Target, a DUF982 domain-containing protein from Rhizobium grahamii (possibly one domain of it): MPSPSDRRCLRPLMPDEVSIAASLLKEYCEALRCDRNGEEAEAVARDIICWLQTGVPIRERLQEIIRARD

Starting nanobody: QVQLQESGGGLVQAGDSLRLSCAASGRTSSLKTMGWFRQAPGKEREFVAASSWRTYYADSVKGRFTISRNNAKNTVYLQMNSLKPEDTAVYYCVAIFLPVTESDLGEPHFPYWGQGTQVTVSS

Folding the sequences together gives this model.
């Protein structure tokens, strides 16, 4: 059987983290013109959550990522 | 869920070349960044290279290592030339669905890790 993903970010989210992740995903998708309901958005949402859980300063990092596309 | 499988490690002599491969499987659509870390015995894991919107290399490997990708196969490669004994380490494939900048190359930035492949460079 396949082993579970070696995903490092498995802790349960706090309710405020869920709200923050949803807001950040919306900003990302609007800036990068990705379909919020699509496959890319789902994948990005999971990784935003991982960064929230690992203590990466996600808002600053997302702003820099968005700027780097321009 | 993404699974990463490394291959291509081995024992070589200083000055030799070796090519590592890492295949991503599972939900791999839109995987924006793949890369490599390494961990030498008794040392912390360190960043080696990443392929994102841009490519990034650790200073210790610039000019000797080249990262490349085949997006159709969701596979990243690390071509390692002019190998030195100090390159001896377990090499880990890493991935994330976000693009990254040079400020995003630390161990906490990567949610997906392979199991590692050993590279040993003897003098």
């Amino acid at each position: 059987m396949p082993s579970p993903s070696d995903r490092r970010c498995l802790r349960p989210l706090m309710p405020d983290e869920v709200s923050i992740a949803a807001s950040l995903l919306k900003e990302y998708c609007e800036a990068l013109r990705c379909d919020r309901n699509g496959e890319e958005a789902e994948a990005v949402a999971r990784d935003i959550i991982c960064w929230l859980q690992t203590g990466v300063p996600i808002r600053e990092r997302l702003q820099e990522i968005i700027r780097a596309r321009d | 869920q993404v699974q990463l499988q490394e291959s291509g490690g081995g024992l070589v002599q200083a000055g030799d070349s070796l090519r590592l491969s890492c295949a991503a499987s599972g939900r791999t659509s839109s995987l924006k960044t793949m890369g490599w870390f390494r961990q030498a015995p008794g040392k912390e894991r360190e960043f080696v290279a990443a392929s994102s919107w841009r490519t990034y290399y650790a200073d210790s490997v610039k000019g000797r290592f080249t990262i490349s990708r085949n997006n159709a196969k969701n596979t990243v490669y690390l071509q390692m030339n002019s190998l030195k004994p100090e390159d001896t380490a377990v090499y880990y494939c890493v991935a994330i669905f976000l693009p990254v900048t040079e400020s995003d190359l630390g161990e906490p930035h990567f949610p997906y890790w392979g199991q590692g492949t050993q590279v040993t460079v003897s003098s």

The site is mostly helical. The target offers a hydrophobic patch around Tyr28, Val44, Trp51 and Ile65, bordered by the charged Glu40, Asp47, Arg61 and Glu64. The nanobody covers it mainly with CDR3, its third binding loop, supported by CDR1 and CDR2. Numbering runs sequentially along each chain, without an antibody scheme. All structures and outcomes here are predictions, with no experimental measurements behind them.

## Variant 1: Pro111

Changing the binder's proline 111 to methionine gives a variant predicted to bind less tightly than the starting sequence, which remains the working design. Pro111, in CDR3, rests on target Cys50 and shares a backbone hydrogen bond with target Arg8. The variant cannot be placed reliably; perhaps proline's rigid ring helps shape the loop.

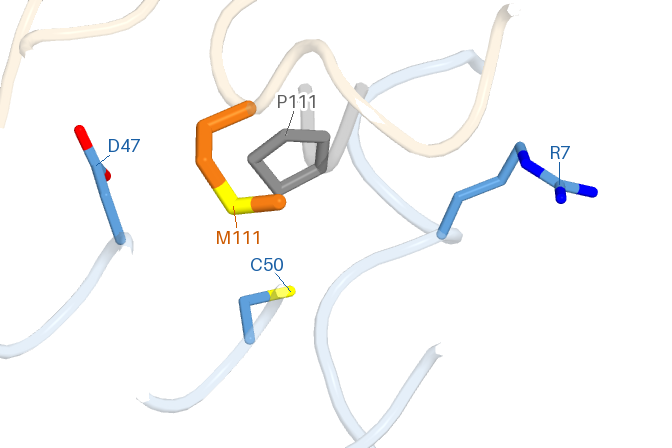
Proline 111 to methionine near target Arg7, Asp47 and Cys50, with the old side chain gray, the new orange and target residues blue. Each close-up shows one of several predicted models, with close polar atoms joined by dashes; the text follows the consensus of the predictions, so the two can differ.

## Variant 2: Thr101, Pro108 and Phe110

Threonine 101 to serine, proline 108 to lysine and phenylalanine 110 to tyrosine, versus the working design: predicted binding is weaker. Beforehand, Thr101 hydrogen-bonds to target Arg61, the Pro108 backbone bonds to target Thr54, and Phe110 grazes target Arg8. No dependable pose emerges, and the three CDR3 effects cannot be separated.

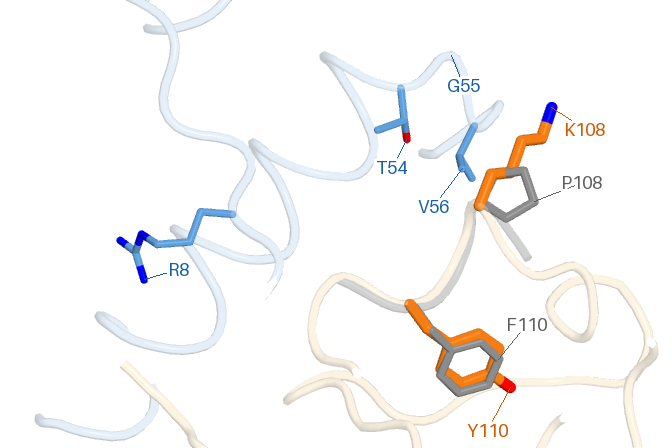
Proline 108 to lysine and phenylalanine 110 to tyrosine near target Arg8, Thr54 and Val56.

## Variant 3: Asp104

With aspartate 104 changed to isoleucine, the binder is predicted to far outbind the working design. Asp104, in CDR3, lies against target Trp51 and forms a salt bridge with target Arg61. Ile104 gives up that charge pairing but packs against both residues and target Ile65.

Nearby, binder Leu98 trades target Asp47 for Leu62 and Ile65, and binder Ser103 gains a hydrogen bond to target Glu64. A nonpolar side chain probably suits this patch because burying a carboxylate strips away its water at a cost. Ile104 is carried forward.

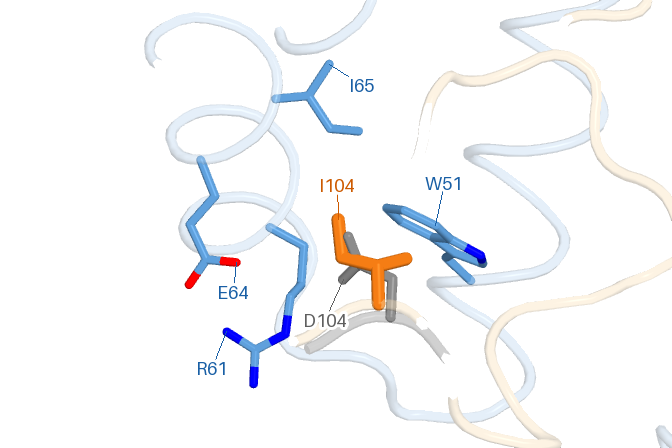
Aspartate 104 to isoleucine near target Trp51, Arg61 and Ile65.

## Variant 4: Ser30

The serine 30 to asparagine variant is predicted to bind more tightly than the working design. Both side chains sit against target Glu40 from CDR1, so the contacts do not explain the gain. Asn30 joins Ile104 in the working design.

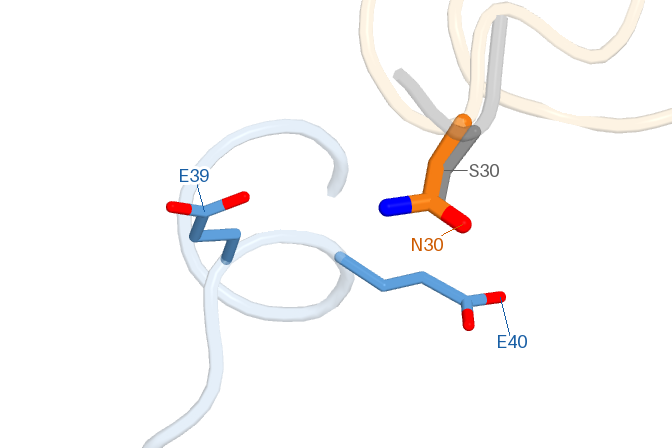
Serine 30 to asparagine near target Glu39 and Glu40.

## Variant 5: Arg27

Arginine 27 to glutamine, versus the working design: computed binding is weaker. Arg27, in CDR1, has no stable partner, and Gln27 only brushes target Arg46. These contacts leave the loss unexplained.

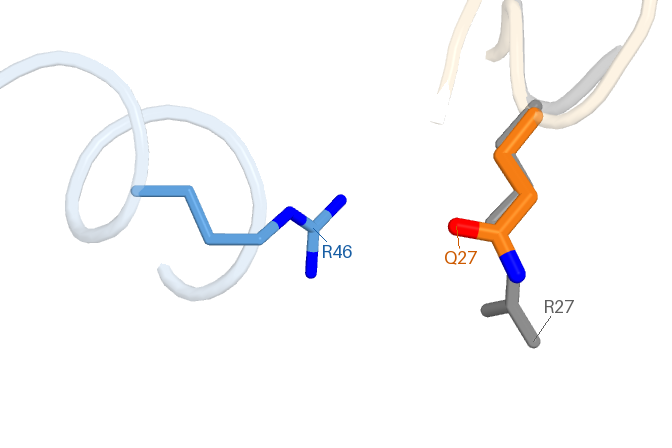
Arginine 27 to glutamine near target Arg46.

## Variant 6: Phe97

With phenylalanine 97 changed to histidine, the binder is expected to roughly match the working design. Both CDR3 residues lie against target Ala43 and Asp47 and make a backbone hydrogen bond to the latter. Histidine adds another hydrogen bond to that aspartate, possibly offset by the cost of desolvating a polar ring. The working design keeps Phe97.

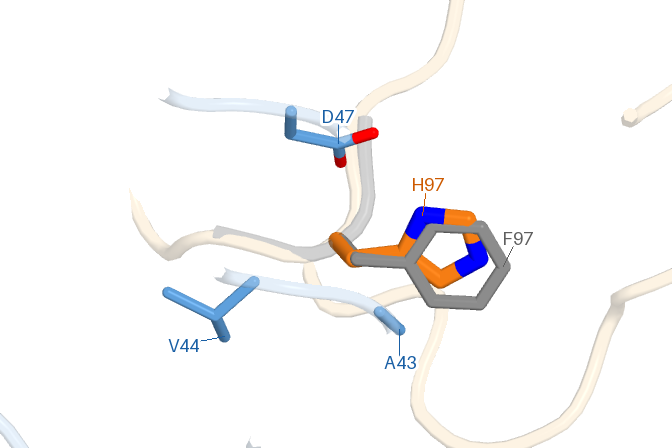
Phenylalanine 97 to histidine near target Ala43, Val44 and Asp47.

## Variant 7: Ile104

The isoleucine 104 to asparagine variant is predicted to bind far less tightly than the working design. Asn104 retains target Arg61 but loses Trp51 and Ile65, and new hydrogen bonds elsewhere fail to compensate. Since neutral asparagine and charged aspartate both trail isoleucine, hydrophobic packing seems to matter beyond simply removing a charge.

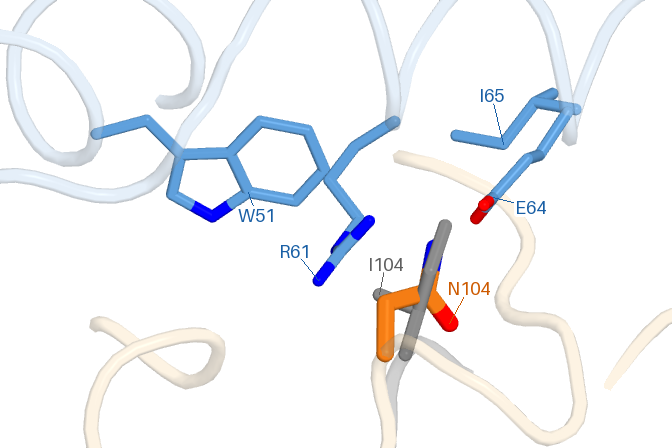
Isoleucine 104 to asparagine near target Trp51, Arg61 and Ile65.

## Variant 8: His109

Histidine 109 to phenylalanine, set against the working design, gives weaker modelled binding. This CDR3 position keeps its backbone hydrogen bond to target Trp51 and its packing with target Trp51 and Val56, and adds target Arg61. Binder Pro111, however, loses target Asp47, which may reflect a less favorable loop fit.

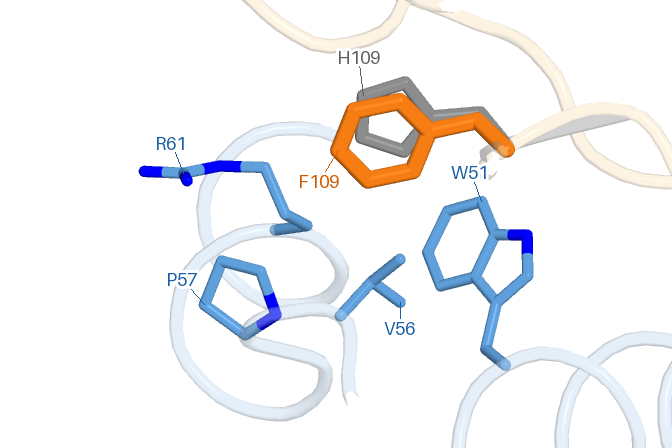
Histidine 109 to phenylalanine near target Trp51, Val56 and Arg61.

## Variant 9: Leu98

With leucine 98 changed to tyrosine, the binder is predicted to fall far short of the working design. Leu98 reaches from CDR3 into a pocket lined by target Tyr28, Val44, Trp51, Leu62 and Ile65. The variant has no trustworthy pose, but tyrosine's larger, hydroxyl-tipped ring plausibly fits this pocket poorly.

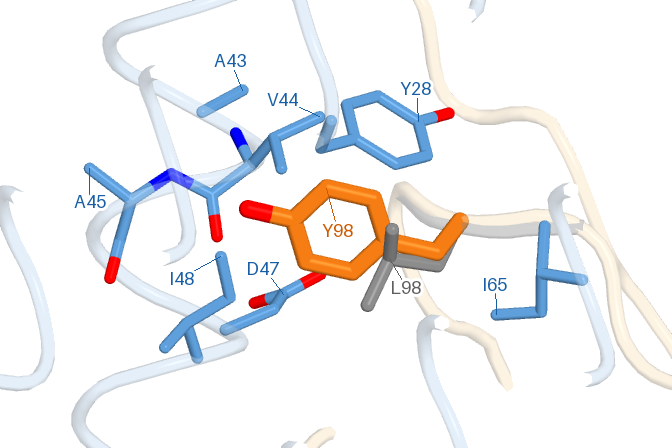
Leucine 98 to tyrosine, overlaid on the working design's pose, near target Tyr28, Val44 and Ile65.

## Variant 10: Tyr112

The tyrosine 112 to isoleucine variant is computed to bind much less tightly than the working design. Tyr112, at the end of CDR3, hydrogen-bonds to target Asp47. Isoleucine offers neither the hydroxyl nor the reach, which may explain the drop, though the variant's placement is uncertain.

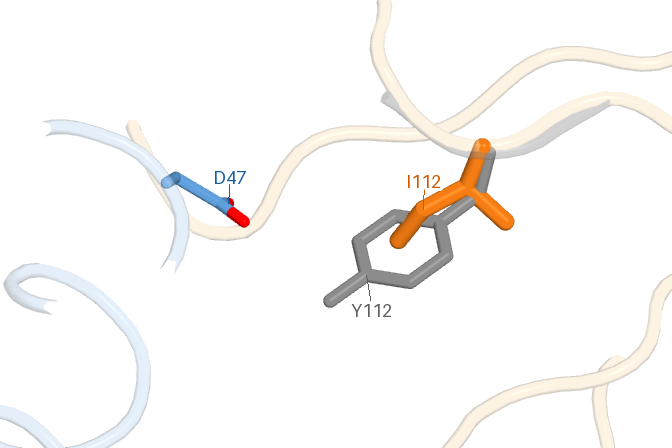
Tyrosine 112 to isoleucine, overlaid on the working design's pose, near target Asp47.

## Variant 11: Trp53, Ile96 and Leu98

Tryptophan 53 to tyrosine, isoleucine 96 to histidine and leucine 98 to isoleucine, versus the working design: predicted binding is far weaker. Trp53, in CDR2, covers target Leu32, Ile65, Ala68 and Arg69. Binder Ile96 meets target Asp47 and Trp51, while binder Leu98 fills the pocket. No clear pose results; disturbed packing is likely, but no single substitution can be blamed.

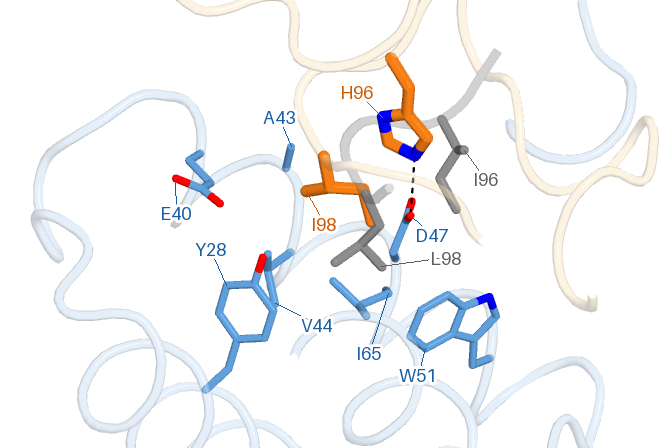
Leucine 98 to isoleucine and isoleucine 96 to histidine near target Tyr28, Val44, Asp47 and Trp51.

## Variant 12: Pro99

With proline 99 changed to valine, the binder is expected to underperform the working design by a wide margin. Either residue touches target Ile65, though binder Pro111 loses target Asp47. So small a contact change hardly explains the result; proline may be holding CDR3 in a useful conformation.

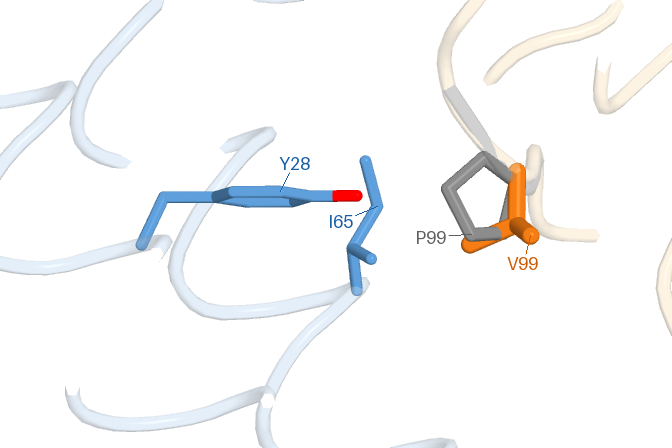
Proline 99 to valine near target Tyr28 and Ile65.

## Variant 13: Arg27, Phe97 and Pro108

The variant combining arginine 27 to leucine, phenylalanine 97 to histidine and proline 108 to lysine is predicted to bind more tightly than the working design. Leu27, like the arginine, has no lasting contact, and His97 again adds a hydrogen bond to target Asp47. Lys108 settles against target Val56, where proline only skims target Trp51, Thr54 and Val56.

Elsewhere, binder Pro99 and Tyr112 gain packing with target Tyr28 and Asp47 respectively, while binder Asn30 loses target Glu40. His97 alone is neutral and Lys108 also appears in an unfavorable combination, so the credit belongs to the set. All three are carried forward.

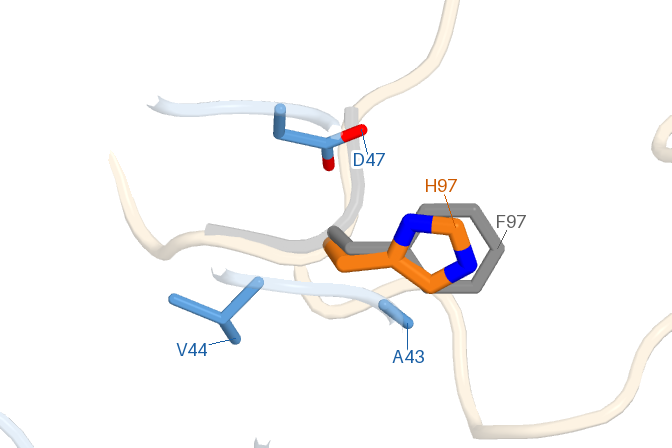
Phenylalanine 97 to histidine near target Ala43, Val44 and Asp47.

## Variant 14: Thr28, Thr101 and Pro111

Threonine 28 to lysine, threonine 101 to valine and proline 111 to asparagine, versus the updated working design: modelled binding is far weaker. Binder Thr28 grazes target Glu39, Thr101 meets target Glu64 and Ile65, and Pro111 meets target Asp47 and Cys50. The variant's pose is unresolved. Losing Pro111 is a plausible contributor, given variant 1, but is not isolated here.

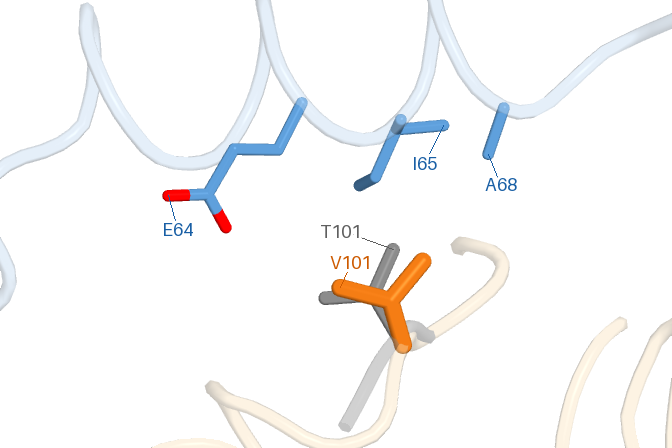
Threonine 101 to valine, overlaid on the working design's pose, near target Glu64, Ile65 and Ala68.

## Variant 15: Ser29, Ile96 and Leu98

With serine 29 to leucine, isoleucine 96 to leucine and leucine 98 to valine in place, the binder is predicted to greatly underperform the working design. Leu29 loses serine's glancing CDR1 contacts, while Leu96 keeps target Asp47 and Trp51. The shorter Val98 gains target Asp47 but no longer reaches target Leu62. The pose shifts, and binder Pro99, Thr101 and Pro111 each lose some packing. An underfilled pocket is one possible cause.

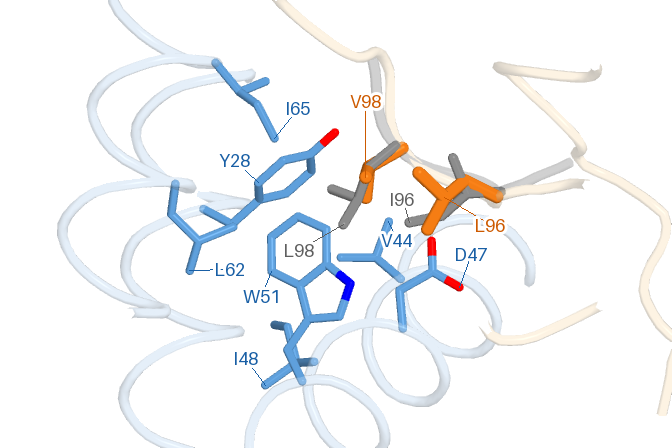
Leucine 98 to valine and isoleucine 96 to leucine near target Asp47, Trp51 and Leu62.

## Variant 16: Ser103

The serine 103 to isoleucine variant is predicted to bind less tightly than the working design. This CDR3 position exchanges its hydrogen bond to target Glu64 for simple packing, and binder Thr101 loses target Ile65. The carboxylate probably prefers a hydroxyl partner to a hydrocarbon, and Ser103 stays.

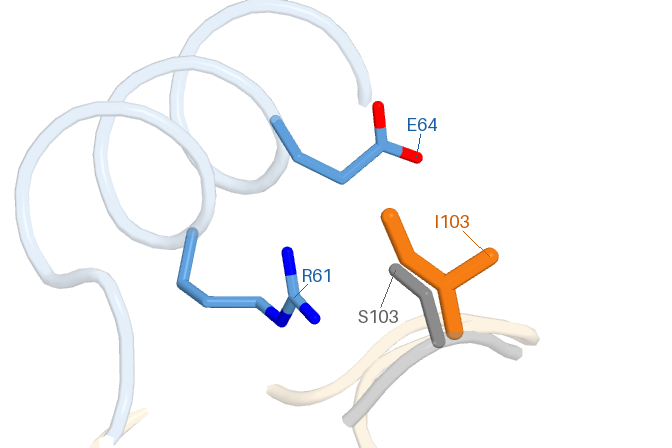
Serine 103 to isoleucine near target Arg61 and Glu64.

## What the target favors

The best design overall is variant 13, predicted to bind far more tightly than the start. It carries Leu27, Asn30, His97, Ile104 and Lys108.

Final sequence: QVQLQESGGGLVQAGDSLRLSCAASGLTSNLKTMGWFRQAPGKEREFVAASSWRTYYADSVKGRFTISRNNAKNTVYLQMNSLKPEDTAVYYCVAIHLPVTESILGEKHFPYWGQGTQVTVSS

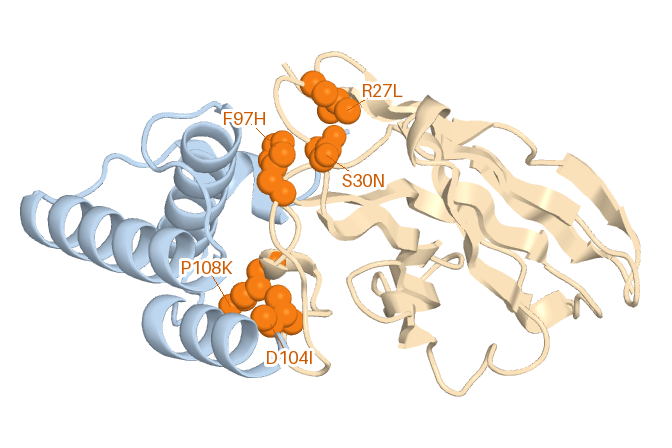
The final complex, with the target pale blue, the binder pale orange and side chains that differ from the start as orange spheres.

The predictions favor nonpolar packing around target Trp51 and Ile65. Binder Ile104 is the best-supported choice, alongside Leu98 in the pocket; Trp53 and Ile96 extend that surface, though neither is tested alone. At the acidic rim, they favor polar partners: Ser103 for target Glu64 and Tyr112 for target Asp47. Binder Lys32, never varied, forms a salt bridge with target Glu40. Binder position 97 accepts phenylalanine or histidine, and position 30 prefers asparagine to serine for unclear reasons.

The same predictions argue against replacing Pro99 or Pro111, putting phenylalanine at 109, changing the size of residue 98, placing a small polar residue at 104, or trading the rim's hydrogen bonds for hydrophobic bulk.